Side-chain changes in a minibinder against integration host factor subunit alpha

The starting design is a helical minibinder of 88 residues, modelled against both the helices and the strands of integration host factor subunit alpha from Alphaproteobacteria.

Target sequence: MQNNITRDDIAEFIHDEFGLTKKDCNLLVNDIVDEIIDGLNKKKIVKIHNFGTFKLKRKNSRIGRNPKTKENVIIEPRNVITFIPSRKLLKKLNEQQSI

Starting design: PFFLSNFMKKFIIFVLSLVAPVHPELESEDGIIEFLQGDEEMLAELEELEEKYIGEPDLDDGEVDFDDFEEMMDEALLIALKYAKKRQ

Predicted starting complex, target first:
């Protein structure tokens, strides 16, 4: 079993450090992350108003080259997520990048 | 210098916007950028996070493995909250 950080660990940290209730902390962490994951599993796209769009992309099996052994290897298919920022978010970022 | 990938910058801005109610300087984009640039320790942790989840040869720029997304989000959120509290 991995010693990874769990959502309960994050919620407890928020509760202890910032004084939000555990219910509010669980809503913040669980609703956002779970809804993104669930939406991607069901519809392959999740749009978050004023923030952006997550897209699930399937990368098919392909041939790569191990740079250390120089052998051709089959890279197994996997799902990846890409993120496309909203126009509101991009507008704010571009206002910082005037030069 | 701030050398995180565009994906990580935008992702971290999203994560920091989640904590804006408890840290008022993070309610503006300028405050978020200054927050990221002003803490070398936080920047180093974010660079390690990027390398852990985005630095794979098979991943194109702006891609993250779906199986890793939950852990990446949780770690990024904890980093952001830790350093938001430290900067109060």
């Amino acid at each position: 079993m991995q010693n990874n950080i769990t959502r309960d660990d994050i919620a407890e940290f928020i509760h202890d450090e910032f004084g939000l209730t555990k219910k509010d902390c669980n809503l913040l962490v669980n609703d956002i992350v779970d809804e993104i994951i669930d939406g991607l599993n069901k519809k392959k796209i999740v749009k978050i108003h004023n923030f952006g769009t997550f897209k699930l992309k399937r990368k098919n099996s392909r041939i790569g080259r191990n740079p250390k052994t120089k052998e051709n290897v089959i890279i197994e298919p996997r799902n990846v997520i890409t993120f496309i920022p909203s126009r509101k978010l991009l507008k704010k970022l571009n206002e910082q990048q005037s030069i | 210098p701030f050398f995180l990938s565009n994906f990580m910058k935008k992702f971290i801005i999203f994560v920091l916007s989640l904590v804006a109610p408890v840290h008022p300087e993070l309610e503006s984009e300028d405050g978020i950028i200054e927050f990221l640039q002003g803490d070398e320790e936080m920047l180093a942790e974010l660079e390690e996070l990027e390398e852990k989840y985005i630095g794979e040869p098979d991943l194109d720029d702006g891609e993250v493995d779906f199986d890793d997304f939950e852990e990446m989000m949780d770690e990024a959120l904890l980093i952001a909250l830790k350093y938001a509290k430290k900067r109060q």

Binder helix 1 sets Phe7 against target Phe83, and Phe14 against target Ile32, Ile48 and Phe51, while helix 2 lies by the target's C-terminal end. An acidic binder loop pairs with target Lys57, Lys59, Arg62 and Arg78, and binder Val64 and Phe66 form backbone hydrogen bonds with a target strand. Helix 4 covers a largely hydrophobic surface on the target's N-terminal helices.

All structures and binding outcomes here are computed, and none is backed by experiment. Each mutant is built on, and compared with, the best design so far, called the reference.

(1) The first mutant, K10S/I54L/D65S, is predicted to enhance binding. Binder Ser10 stays against target Phe83 and Pro85 but lacks the lysine's reach to Leu93. Ser65 gives up a salt bridge to target Arg78, and position 54 has no lasting contact in either form. Elsewhere, binder Asp30 and Ile33 engage target Lys92. The gain cannot be assigned to any one change, and all three are carried forward.

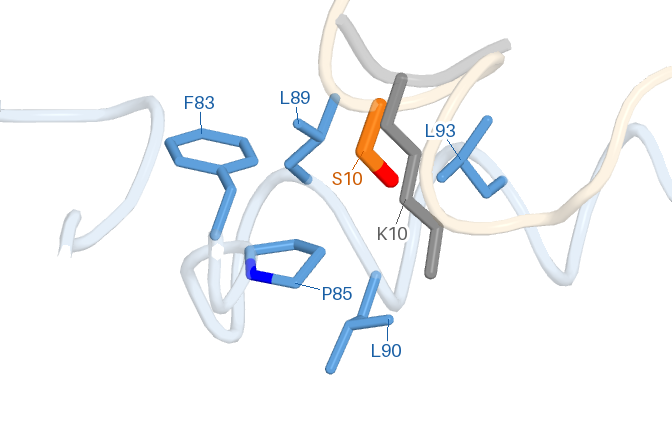
K10S near target Phe83, Pro85 and Leu93, with the old side chain gray, the new one orange and target residues blue. In every panel, a dashed line is a polar contact in that particular model; the text follows the consensus of the predictions, so the two can differ.

(2) The E63Q/K85Y mutant is predicted to perform much like the reference. Binder Gln63 exchanges salt bridges to target Lys57 and Lys59 for a hydrogen bond to Thr82, while Tyr85 loses the lysine's hold on target Glu17 and Phe18. New contacts, including a backbone hydrogen bond from binder Gly62 to target Phe83, may offset these losses. Neither change is kept.

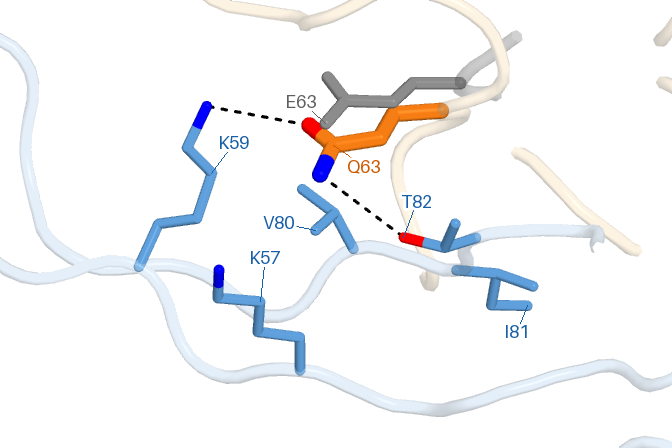
E63Q with target Lys57, Lys59 and Thr82.

(3) Relative to the reference, K9R leaves the modelled association essentially unaltered. Binder Lys9 lies against target Ile99 and hydrogen-bonds to its backbone, and arginine does the same with Leu93 instead. This looks like an even trade, and the reference stands.

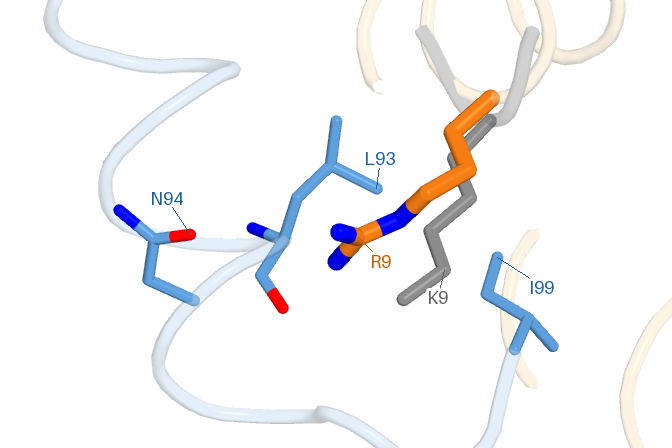
K9R beside target Leu93, Asn94 and Ile99.

(4) With F2Y/L18E/I33V installed, the design is expected to be an inferior binder. Binder Tyr2 loses contact with target Ile99, Glu18 loses target Ile32, and the shorter Val33 keeps target Gln96 but not Lys92. A carboxylate is plausibly a poor neighbour for an isoleucine, but the whole binder also shifts, and the three effects cannot be separated. The mutant is set aside.

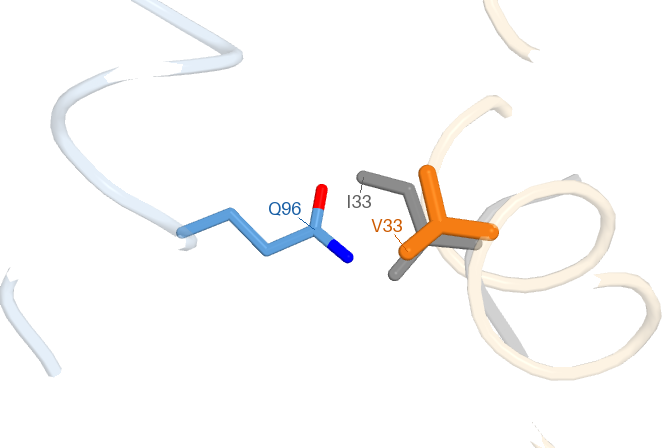
I33V near target Gln96, with the old binder laid onto the new pose.

(5) For D58G, predicted binding is flat. Binder Asp58 forms salt bridges with target Arg62 and Arg78 and touches Ile75, whereas glycine offers only a backbone hydrogen bond to Arg62. Charge pairs on a loop may contribute little once the cost of shedding water is paid. Asp58 is retained.

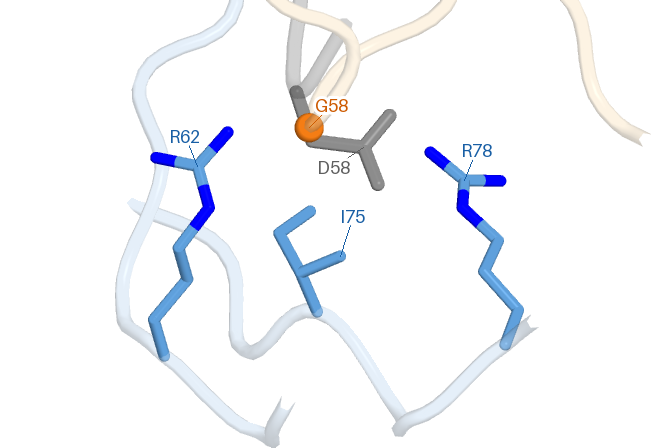
D58G with target Arg62, Ile75 and Arg78.

(6) The prediction for V64I is no appreciable effect on binding. Both binder residues rest on target Ile81 and share a backbone hydrogen bond with it. The added carbon finds no new partner, and valine stays.

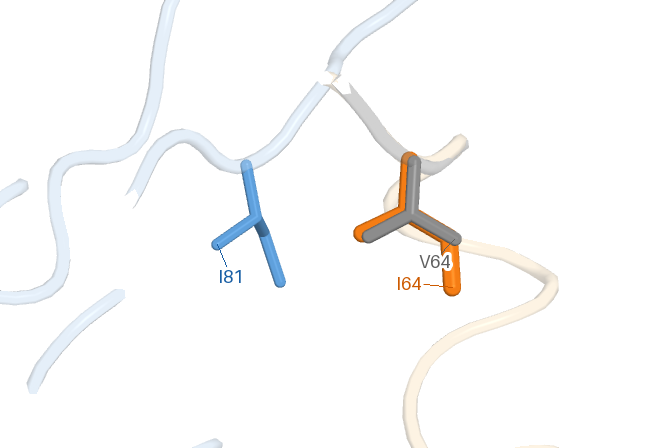
V64I beside target Ile81.

(7) On assessment, E56R performs like the reference in the model. The salt bridge from binder Glu56 to target Arg78 disappears, and arginine finds no stable contact. Nearby, binder Asp58 loses its links to target Lys59 and Arg62 but gains a backbone hydrogen bond to Arg78. Tolerance of a charge reversal suggests that this pairing is dispensable. The reference is unchanged.

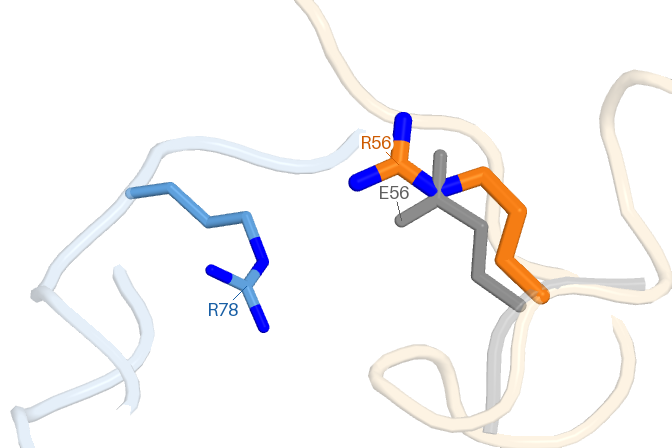
E56R near target Arg78.

(8) Relative to the reference, D74L strengthens the predicted association. Binder Asp74 touches target Arg7 and Ile10 and forms a salt bridge with the arginine. Leucine forfeits the bridge but keeps both neighbours and extends to Ile5 and Thr6, while binder Leu77 and Leu78 also settle against target Ile10. This patch appears to reward nonpolar coverage more than a charge pair. Leu74 enters the reference.

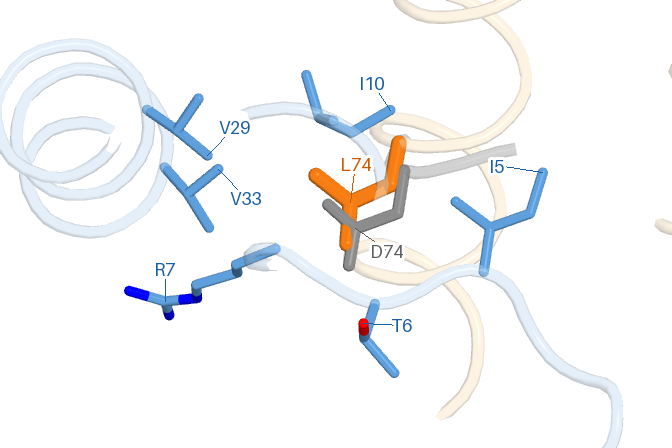
D74L among target Ile5, Thr6, Arg7 and Ile10.

(9) With F11Y/I33T/L59I in place, the design is predicted to be a far poorer binder. Binder Tyr11 still meets target Phe54, Thr33 loses target Lys92 and Gln96, and position 59 remains marginal. Binder Glu56 also loses its salt bridge to target Arg78. A hydroxyl in a nonpolar site and looser packing of helix 2 could both be costly, but neither is tested alone. None of the changes is kept.

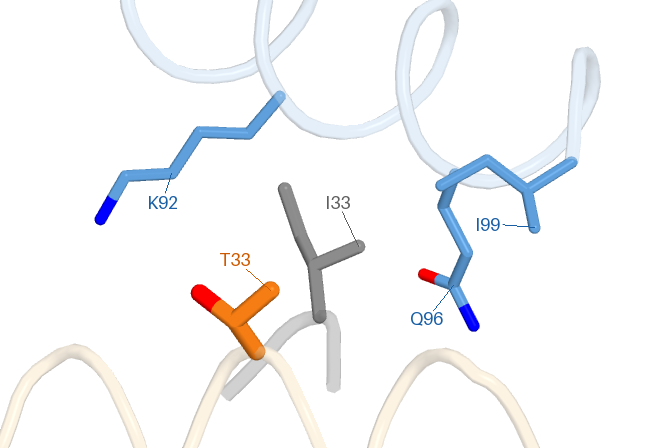
I33T with target Lys92, Gln96 and Ile99.

(10) For G62W/L74Y/Q88L, computed binding is sharply down. Binder Trp62 gains packing along target Ile81 to Phe83 and a backbone hydrogen bond, and Leu88 touches target Phe18 as glutamine does. Tyr74 hydrogen-bonds to target Arg7 and leaves Ile5 and Thr6 for Val29 and Val33, while binder Asp58 loses links to target Lys59 and Arg78. The bulky rings may strain the fit, although the contacts do not account for so large a fall. The mutant is discarded.

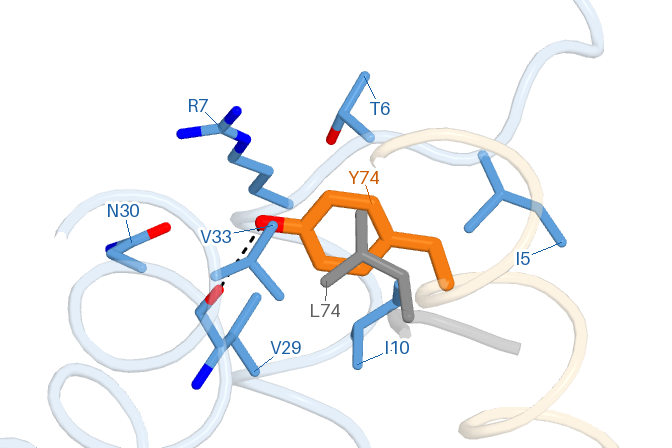
L74Y among target Ile5, Arg7, Ile10, Val29 and Val33.

(11) The single change I13T is predicted to enhance binding. Binder Thr13 keeps target Phe51 and Leu89 and releases Leu93. Along the same helix, binder Asn6 now reaches target Leu90, and both Asn6 and Lys9 hydrogen-bond to target Asn94. The smaller side chain may let helix 1 sit more snugly against the target's last helix. Thr13 is carried forward.

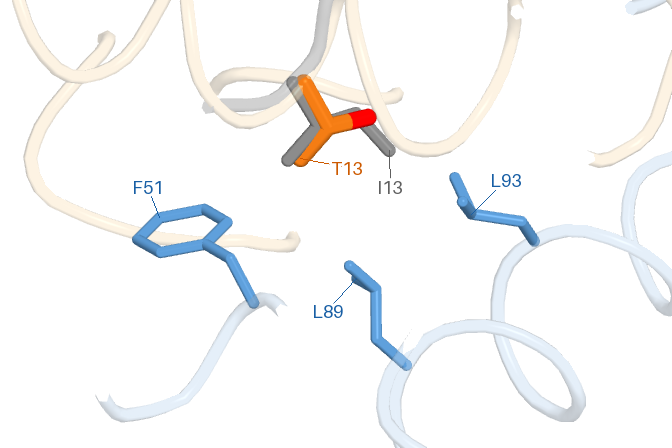
I13T with target Phe51, Leu89 and Leu93.

(12) The V22F/L78M mutant outperforms the reference in the prediction. Binder Val22 touches only target Phe18, whereas phenylalanine spans Ile14, Phe18, Leu20 and Leu28. Met78 retains target Ile5, Ile10 and Phe13 and adds Asp9. Fuller coverage of this hydrophobic region is a likely explanation, although the share of each change is unknown. Both join the reference.

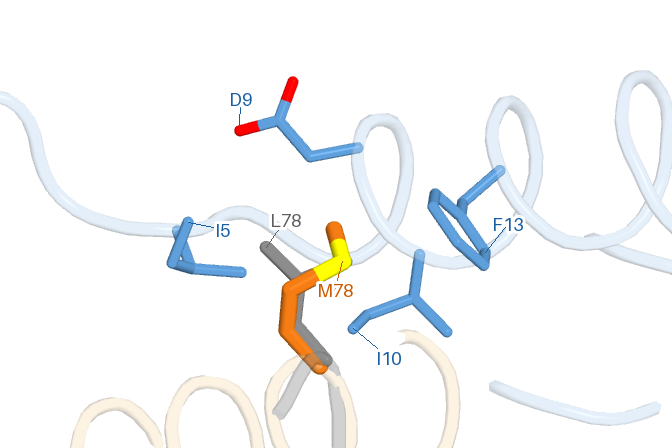
L78M against target Ile5, Asp9, Ile10 and Phe13.

(13) Compared with the reference, K9R/E34K/D58G leaves the computed association about the same. Binder Arg9 keeps the hydrogen bond to target Asn94 and adds contacts with Leu93 and Ile99. Position 34 has no steady partner with either charge, and Gly58 again surrenders the salt bridges to target Arg62 and Arg78. The result agrees with the neutral behaviour of K9R and D58G alone, and nothing is adopted.

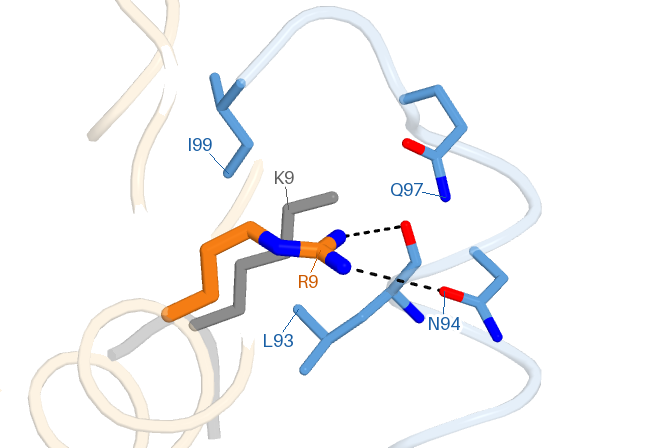
K9R with target Leu93, Asn94, Gln97 and Ile99.

(14) With D58G alone installed in the current reference, the design is expected to be an equivalent binder. Glycine only grazes the basic patch, but binder Leu59 now leans on target Arg78 and binder Glu63 on target Lys59. Neighbouring loop residues may thus compensate for the missing side chain. Asp58 again remains.

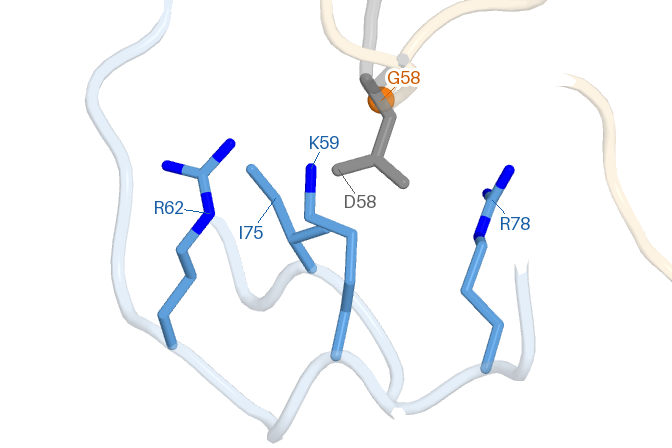
D58G near target Lys59, Arg62, Ile75 and Arg78.

(15) For K9R/I32Q, predicted binding is down. Binder Arg9 hydrogen-bonds to target Asn94, Gln97 and the Leu93 backbone, and Gln32 meets target Phe51, where the binder's isoleucine has no steady contact. These added contacts do not explain the decline. Since K9R alone is neutral on an earlier reference, one possibility is that glutamine disturbs nonpolar packing, but I32Q is not tested separately. Neither change is kept.

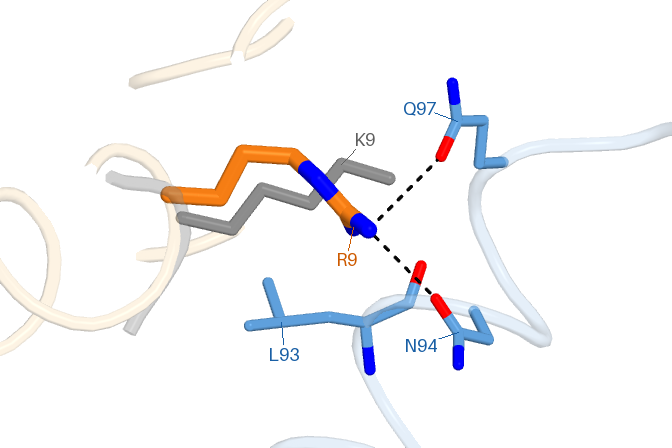
K9R beside target Leu93, Asn94 and Gln97.

(16) The F14V/L18I pair is predicted to reduce binding greatly. Binder Phe14 sits among target Ile36, Ile48, Phe51 and Phe54. Valine keeps Ile48 and Phe51 and touches Phe83, but loses Ile36 and Phe54. Binder Ile18 meets target Ile32 more firmly than leucine does. An underfilled hydrophobic pocket is a reasonable inference, though the two changes are not separated. The reference stands.

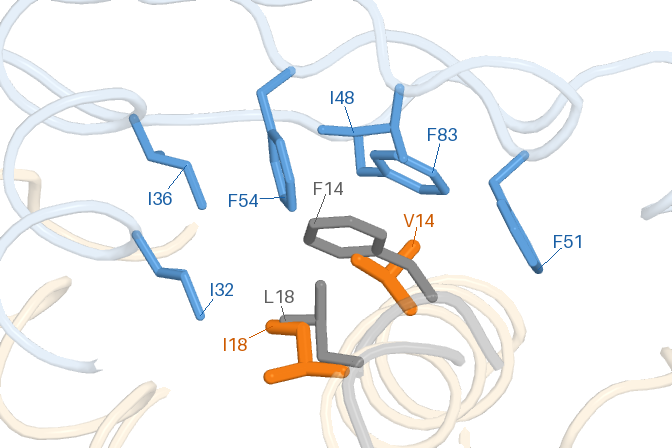
F14V/L18I among target Ile32, Ile36, Ile48, Phe51, Phe54 and Phe83.

(17) The K9R/P21Q/E29I mutant is computed to outperform the reference. Binder Arg9 keeps target Asn94 and hydrogen-bonds to the backbones of Leu93 and Ile99, while Gln21 only brushes target Leu20 and Leu28. Ile29 gives up a salt bridge to target Lys92 and lies against Phe51, Leu89 and Lys92, an exchange reminiscent of D74L. Arg9 has brought no gain before, so the other changes or the combination may be responsible. All three are kept.

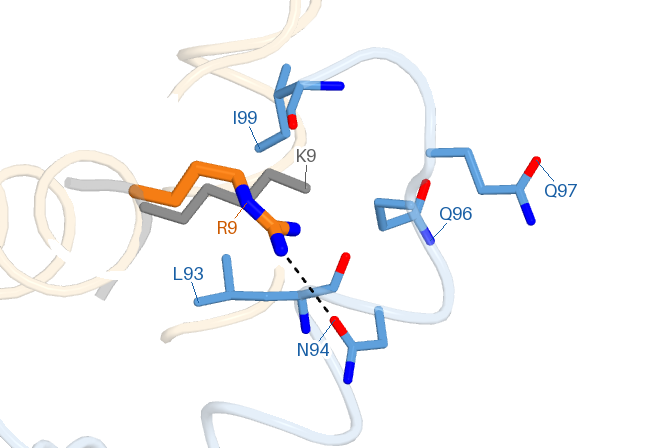
K9R among target Leu93, Asn94, Gln96, Gln97 and Ile99.

This last mutant is the best design overall. It carries K9R/K10S/I13T/P21Q/V22F/E29I/I54L/D65S/D74L/L78M, is predicted to bind far better than the starting design, and has a confidently modelled interface.

Final design: PFFLSNFMRSFITFVLSLVAQFHPELESIDGIIEFLQGDEEMLAELEELEEKYLGEPDLDDGEVSFDDFEEMMLEALMIALKYAKKRQ

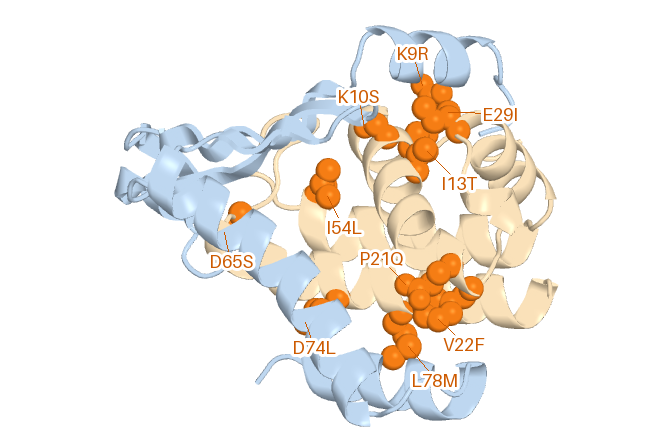
The final complex, with the target pale blue, the binder pale orange and side chains that differ from the start as orange spheres.

Taken together, the predictions favor broad, well-fitted nonpolar coverage of this target. Aromatic side chains at binder positions 14, 66 and 69 cover the surface around target Ile36, Ile37, Phe51, Phe54 and Ile81, although the latter two positions are never varied. Phe22 fills the patch around target Phe18, and the aliphatic Leu74 and flexible Met78 cover the stretch from target Ile5 to Phe13. By the target's last helix, the favored design has small residues at binder positions 10 and 13, isoleucines at 29 and 33, and a hydrogen-bond donor at 9.

The binder loop keeps its backbone pairing with target Ile81, with valine or isoleucine at position 64, while the salt bridges from positions 56 and 58 appear individually expendable. The predictions disfavor combinations that shrink Phe14 or Ile33, put more polar groups at binder positions 11, 18 or 32, or place large rings at 62 and 74. These cautions all come from mutants with several changes, so they apply more firmly to the combinations than to any single position.